# Designing a nanobody against a Parcubacteria YcfA family protein

The target is a YcfA family protein from the Parcubacteria group, possibly just one domain of it.

Target sequence: MSKFLSMPKLKSVSYNEFVRKLLKAGYLPIRKSKHTIYLNTKKQITIPISHKHKNDIPKGLLNKLIKEMRISREEFYNL

Starting nanobody (residues numbered sequentially along each chain): EVQLVESGGGLVQAGGSLRLSCVASGIDLEDYLMAWYRQPPGNERDWVATIDGDDTDYADSVKGRFTVSRDNAKNTLYLQMNSLEPEDTATYYCWDEKYIIWGQGTLVTVSS

The two are predicted to dock like this:
Amino acid sequence: MSKFLSMPKLKSVSYNEFVRKLLKAGYLPIRKSKHTIYLNTKKQITIPISHKHKNDIPKGLLNKLIKEMRISREEFYNL
Amino acid sequence: EVQLVESGGGLVQAGGSLRLSCVASGIDLEDYLMAWYRQPPGNERDWVATIDGDDTDYADSVKGRFTVSRDNAKNTLYLQMNSLEPEDTATYYCWDEKYIIWGQGTLVTVSS
Repeated sequence: MSKFLSMPKLKSVSYNEFVRKLLKAGYLPIRKSKHTIYLNTKKQITIPISHKHKNDIPKGLLNKLIKEMRISREEFYNL
Repeated sequence: EVQLVESGGGLVQAGGSLRLSCVASGIDLEDYLMAWYRQPPGNERDWVATIDGDDTDYADSVKGRFTVSRDNAKNTLYLQMNSLEPEDTATYYCWDEKYIIWGQGTLVTVSS
């Protein structure tokens, strides 16, 4: 299969929308000072999120965060 | 001084219903993302439901039986639980995204 046909375009999401997907993906929020830490104990992955819920995540940062979750872009958008 | 306080837990027979409440004080719940979690005895805390504005989402294990809602005038988040099963036995917690706080929890026990 061509990578071009199976890869969805990177579209930004808001910080709130990203958090919703983190919770659905089994991440547990932990209180921190300037960042909320989202912990997935089964995968041993930690994702820090700043409190910018009004704004869309910049696409470069979104791409990095999806890679840190160790899921495909398609998988992320289906969350 | 910001607090979330859960209530409405108790002992119920399988097939029964309960409505949980989470009353917020010191914050305004209106547009902020909130969630229900549950922790079965001896297990990790698991996600149950999310509400974000008009959008709701549910864990597969509770879809069709549980409904999350909120009443902004009362500053309260609700979880309506129907067709309860023994596997729903857990301490239920509410969580808010704005302040990243948890309530103290309310125990639900479902007997067979």

All structures and outcomes here come from computer prediction, and nothing was measured in a lab.

## 1. Asp57Asn

With Asp57Asn in CDR2, predicted binding is much weaker than for the starting design. The aspartate lies against target Lys24 and forms a salt bridge with it. Asparagine has nearly the same shape but no charge, so the lost attraction is the likely cause, though the candidate cannot be placed reliably on the target.

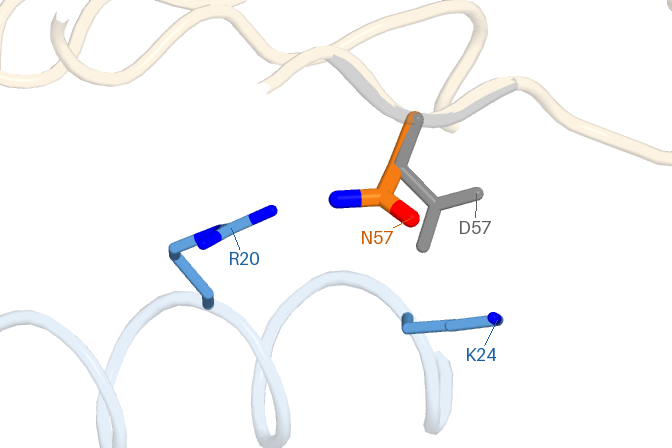
Asp57Asn laid onto the earlier design's pose near target Arg20 and Lys24, with the old side chain gray, the new one orange and target residues blue. Dashes in these pictures mark polar contacts in a single prediction; the text counts only contacts that most of the models share.

## 2. Ile100Val

Ile100Val, in CDR3, is expected to be a stronger binder and becomes the best design so far. Isoleucine rests against target Arg31, Thr36 and His51. Valine keeps the first two and trades His51 for Lys32, while binder Leu33 gains contact with target Asn16. A smaller side chain may fit these polar surroundings more easily.

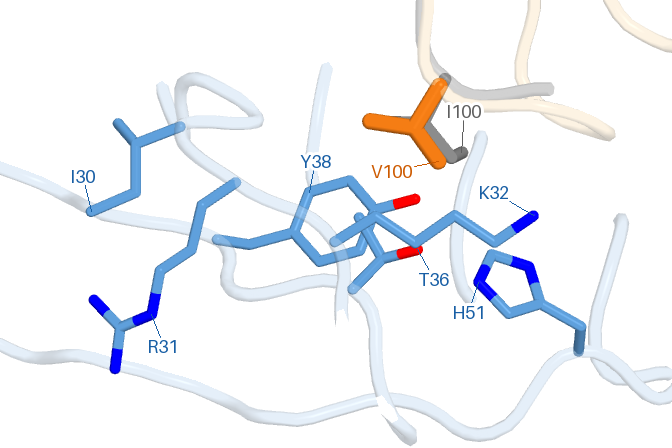
Ile100Val with target Arg31, Lys32, Thr36 and His51.

## 3. Thr56Leu + Glu97His

Thr56Leu + Glu97His scores above the best design so far, and both replacements stay. CDR2 position 56 has no consistent target contact with either residue. In CDR3, Glu97 only grazes target Asn16, Val19, Tyr38 and His51, whereas histidine settles against Val19. A ring plausibly suits that nonpolar neighbor better than a carboxylate, but neither replacement is tested alone.

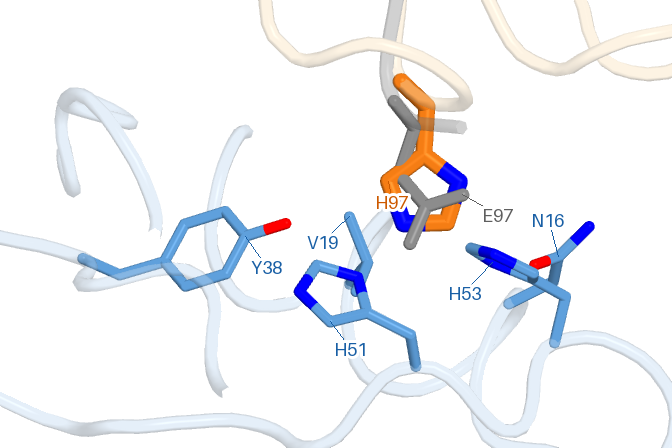
Glu97His among target Asn16, Val19, Tyr38 and His51.

## 4. Trp95Asp

Predicted binding is weaker with Trp95Asp, so CDR3 keeps its tryptophan. The large ring covers target Leu23 and Pro29, while aspartate hardly reaches Pro29. Some new contacts form elsewhere, but binder Tyr37 loses its hydrogen bond to the target's Tyr27 backbone, and binder Arg45 leaves target Leu28. A small, charged side chain seems a poor cover for this hydrophobic patch.

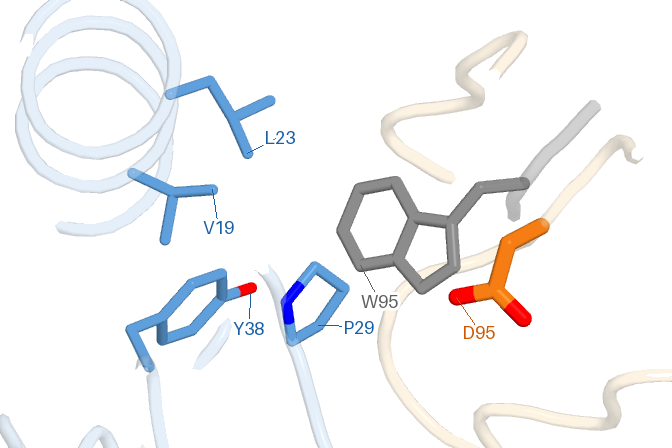
Trp95Asp with target Val19, Leu23, Pro29 and Tyr38.

## 5. Thr50Glu

Thr50Glu scores far below the best design so far and is dropped. Threonine, in CDR2, sits against target Arg20, so an acid might seem a natural partner. The prediction finds no dependable binding arrangement, however, leaving no new contacts to explain the result. The site may have little room for a longer side chain.

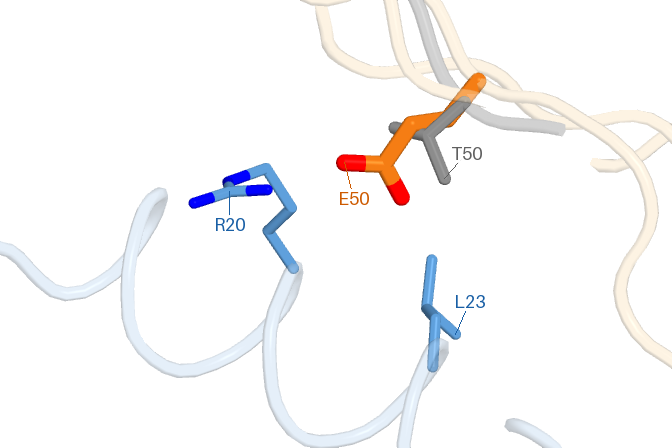
Thr50Glu beside target Arg20 and Leu23.

## 6. Thr50Gln + Lys98Asn

Thr50Gln + Lys98Asn is expected to be a weaker binder, and neither replacement is kept. Glutamine swaps threonine's packing against target Arg20 for a hydrogen bond to that residue's backbone. CDR3 position 98 stays peripheral, brushing target Lys32 before and His53 after. Binder His97 also gains a hydrogen bond to target Asn16, so the contacts offer no clear reason for the decline.

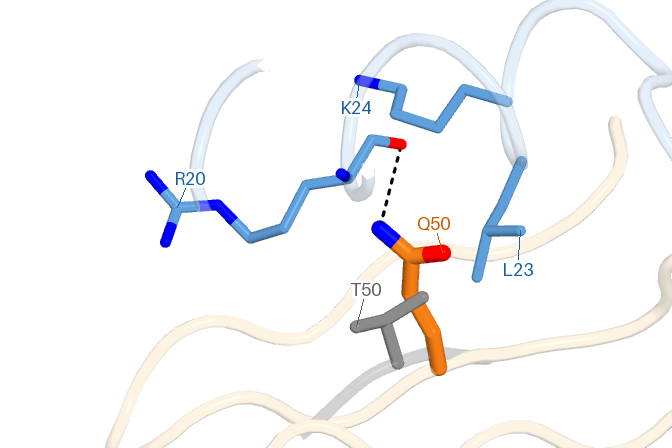
Thr50Gln with target Arg20, Leu23 and Lys24.

## 7. Leu33Glu + Tyr99Phe

For Leu33Glu + Tyr99Phe, predicted binding is much weaker, and the pair is discarded. Leu33, in CDR1, lies against Val19 and Arg20 on the target helix, while CDR3 Tyr99 only skims target Lys32. The candidate has no trustworthy pose. Putting a charge beside Val19 looks more disruptive than removing a hydroxyl, though this candidate cannot separate the two.

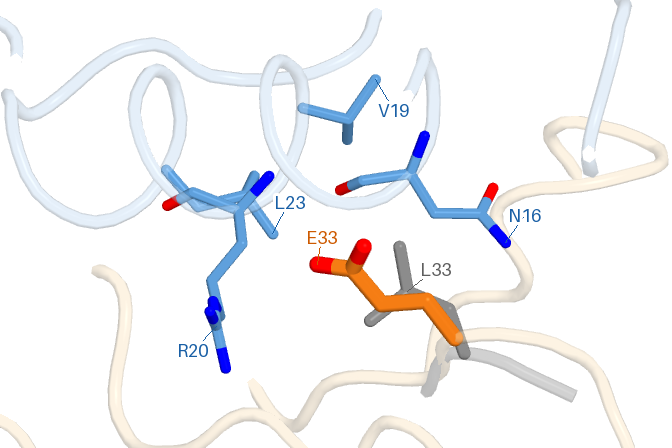
Leu33Glu facing target Asn16, Val19, Arg20 and Leu23.

## 8. Asp55Asn + Asp57Pro

Asp55Asn + Asp57Pro scores below the best design so far, so both CDR2 aspartates remain. Position 55 goes from grazing target Arg20 to resting against it, but proline at 57 loses both the packing and the salt bridge with target Lys24. Together with Asp57Asn, this suggests that the charge at 57 matters.

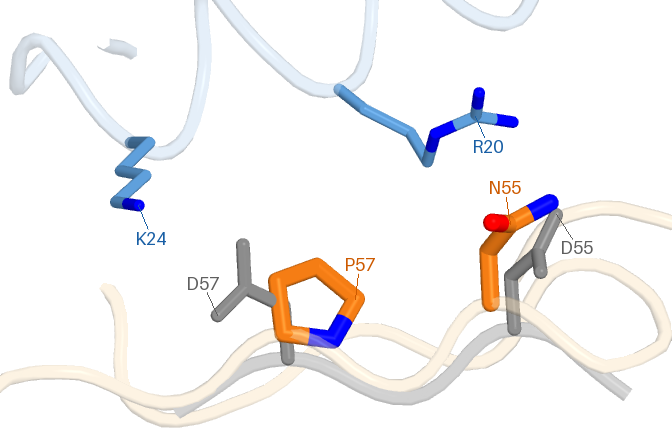
Asp55Asn + Asp57Pro near target Arg20 and Lys24.

## 9. Val100Ser

Predicted binding is stronger with Val100Ser, making it the best design so far. Valine at this point touches target Lys32 and Thr36. Serine contacts Arg31 and Thr36 and adds a hydrogen bond to Thr36, which valine cannot offer. New hydrogen bonds also link the binder's Tyr99 backbone to target Arg31, and binder His97 to target Asn16. A small polar residue may let CDR3 settle better against these strands.

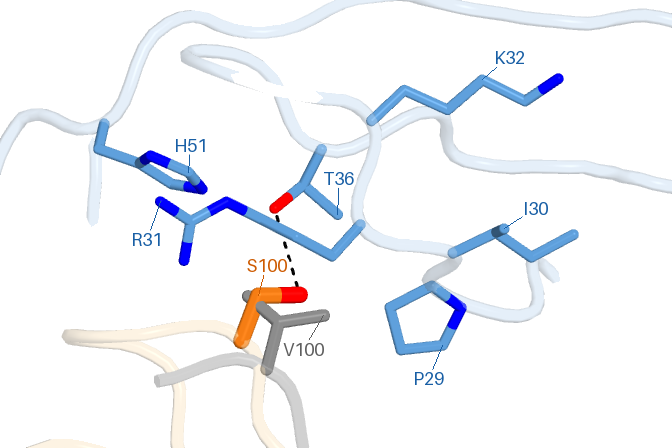
Val100Ser with target Arg31, Lys32, Thr36 and His51.

## 10. Thr50Leu + Ser100Glu

Thr50Leu + Ser100Glu is expected to be a weaker binder and is not carried forward. Glutamate keeps serine's contacts, adding a salt bridge with target Arg31 and a hydrogen bond to target His51. Leucine at 50 reaches target Lys24, where threonine lightly touches Arg20 and Leu23, and binder Leu33 loses target Asn16. Every candidate with a larger residue at 50 has fared worse, which hints at crowding, but either replacement could be responsible.

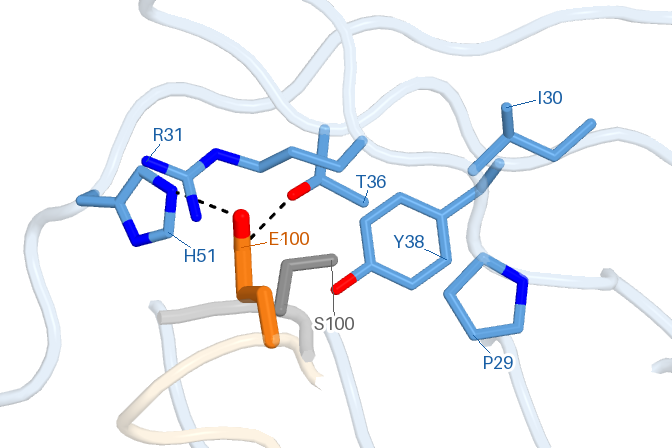
Ser100Glu with target Arg31, Thr36 and His51.

## 11. Asp52Gly + Tyr99Phe

With Asp52Gly + Tyr99Phe, predicted binding is about the same, so the best design so far stands. Glycine gives up CDR2 Asp52's hydrogen bond to target Asn16 and its contact with Arg20, though binder Asp57 now touches that arginine. Phe99 keeps the hydrogen bond to target Arg31, which uses the binder's backbone. Its apparent tolerance here points to Leu33Glu as the trouble in candidate 7.

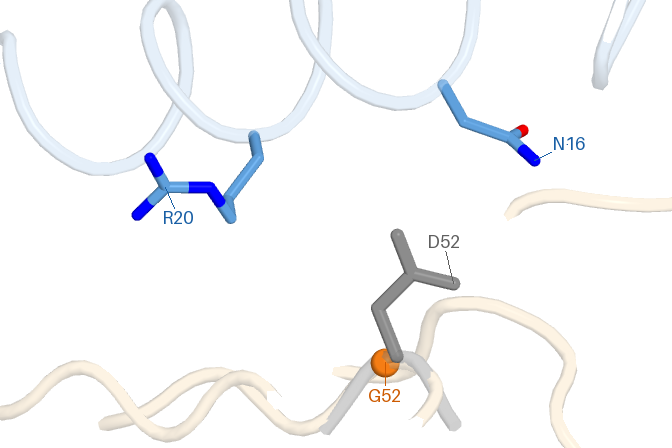
Asp52Gly beside target Asn16 and Arg20.

## 12. Tyr32Asp + Asp55Thr

Tyr32Asp + Asp55Thr scores above the best design so far and takes its place. CDR1 position 32 makes no lasting target contact before or after. Threonine at 55 lies against target Arg20, which the aspartate only brushes. Binder Trp95 gains target Tyr38, while binder His97 loses its hydrogen bond to target Asn16. Closer packing may help, but the credit belongs to the pair.

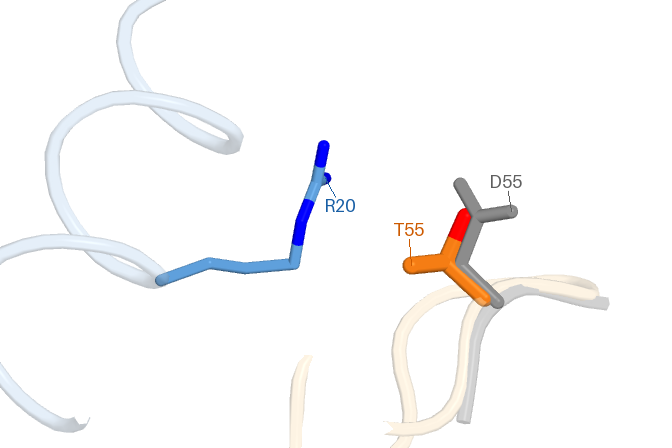
Asp55Thr next to target Arg20.

## 13. Trp95Leu + His97Met

Trp95Leu + His97Met is expected to be a much weaker binder, and both CDR3 rings are retained. Tryptophan spans target Val19, Pro29 and Tyr38, whereas leucine reaches only Pro29. Methionine contacts target Leu23, Pro29 and Tyr38 but abandons histidine's contact with Val19. Neither position now covers that valine, suggesting that hydrophobic character cannot make up for the rings' shape.

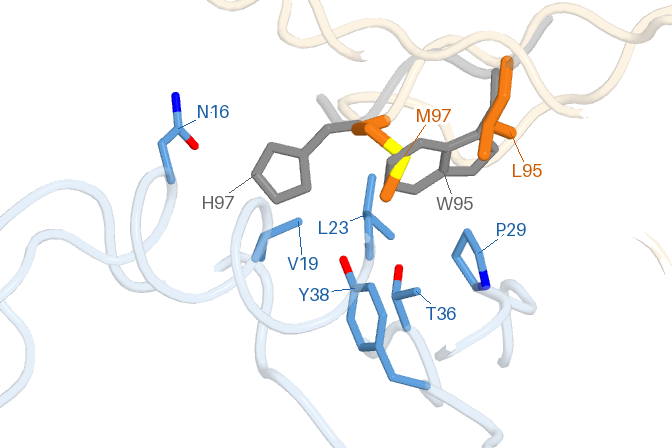
Trp95Leu + His97Met with target Val19, Leu23, Pro29 and Tyr38.

## 14. Ser100Thr

Ser100Thr scores below the best design so far, so serine stays. Both residues touch target Arg31, but threonine hydrogen-bonds to that arginine instead of target Thr36. Its extra methyl group may turn the hydroxyl away from Thr36, in keeping with the gains from shrinking this position.

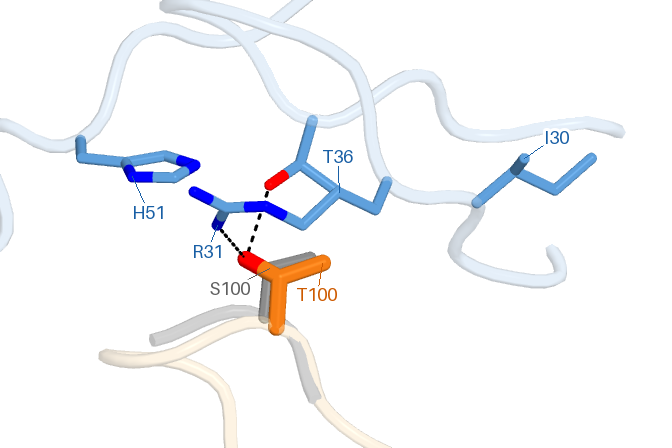
Ser100Thr between target Arg31 and Thr36.

## 15. Leu33Val + Ala35Gly

Predicted binding is much weaker for Leu33Val + Ala35Gly, and both CDR1 replacements are dropped. Leucine contacts target Asn16, Val19 and Arg20, but valine keeps only Asn16. Glycine loses alanine's faint contact with target Leu23. Hydrogen bonds from binder Tyr37 and Asp52 disappear too, and new salt bridges to target Lys54 and Arg20 do not compensate. Trimming both side chains probably leaves the helix poorly covered.

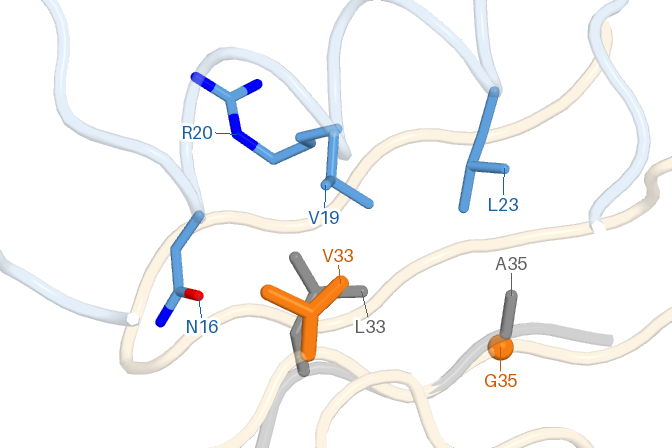
Leu33Val + Ala35Gly facing target Asn16, Val19, Arg20 and Leu23.

## 16. Leu33His + Tyr99Asp

Leu33His + Tyr99Asp scores far below the best design so far and is set aside. Histidine keeps leucine's partners and adds a hydrogen bond to target Asn16, while Asp99 preserves the backbone hydrogen bond to target Arg31. Binder Trp95 does lose target Tyr38, but the contacts hardly explain so large a fall. Burying a more polar residue at 33 is one possible cost.

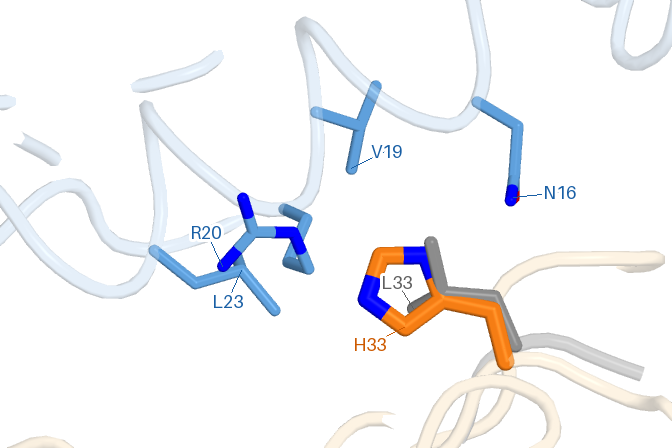
Leu33His with target Asn16, Val19, Arg20 and Leu23.

## The final design

Candidate 12 is the best overall, carrying Tyr32Asp + Asp55Thr + Thr56Leu + Glu97His + Ile100Ser relative to the start. It is expected to be a much stronger binder than the starting nanobody, and its modelled interface is confident.

Final sequence: EVQLVESGGGLVQAGGSLRLSCVASGIDLEDDLMAWYRQPPGNERDWVATIDGDTLDYADSVKGRFTVSRDNAKNTLYLQMNSLEPEDTATYYCWDHKYSIWGQGTLVTVSS

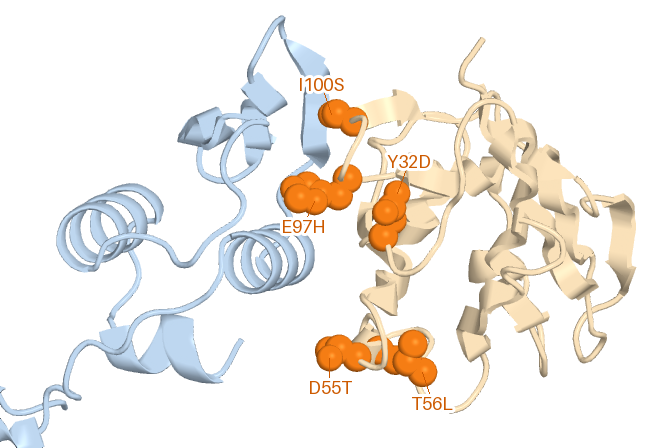
The final complex, with the target pale blue, the binder pale orange and side chains that differ from the start as orange spheres.

## What this target wants from a binder

The predictions favor a well-fitted hydrophobic center: binder Leu33 against the target helix, Trp95 across target Val19, Pro29 and Tyr38, and His97 beside Val19. Framework Tyr37, Arg45, Trp47 and Trp102 cover the neighboring target Leu23, Lys24, Leu28 and Pro29, and binder Glu44 hydrogen-bonds to target Thr41, though none of these framework residues is varied.

Around that center, they favor an acid at binder position 57 for target Lys24, compact threonines at 50 and 55 against target Arg20, and a small serine at 100 that hydrogen-bonds to target Thr36. Binder Asp52 appears less essential, and position 99 makes its hydrogen bond through the backbone.

They disfavor neutralizing Asp57, shrinking Trp95, enlarging Thr50, branching at 100, and shorter or more polar residues at 33, although several of these lessons rest on paired replacements. Extra hydrogen bonds and salt bridges do not by themselves bring stronger predicted binding.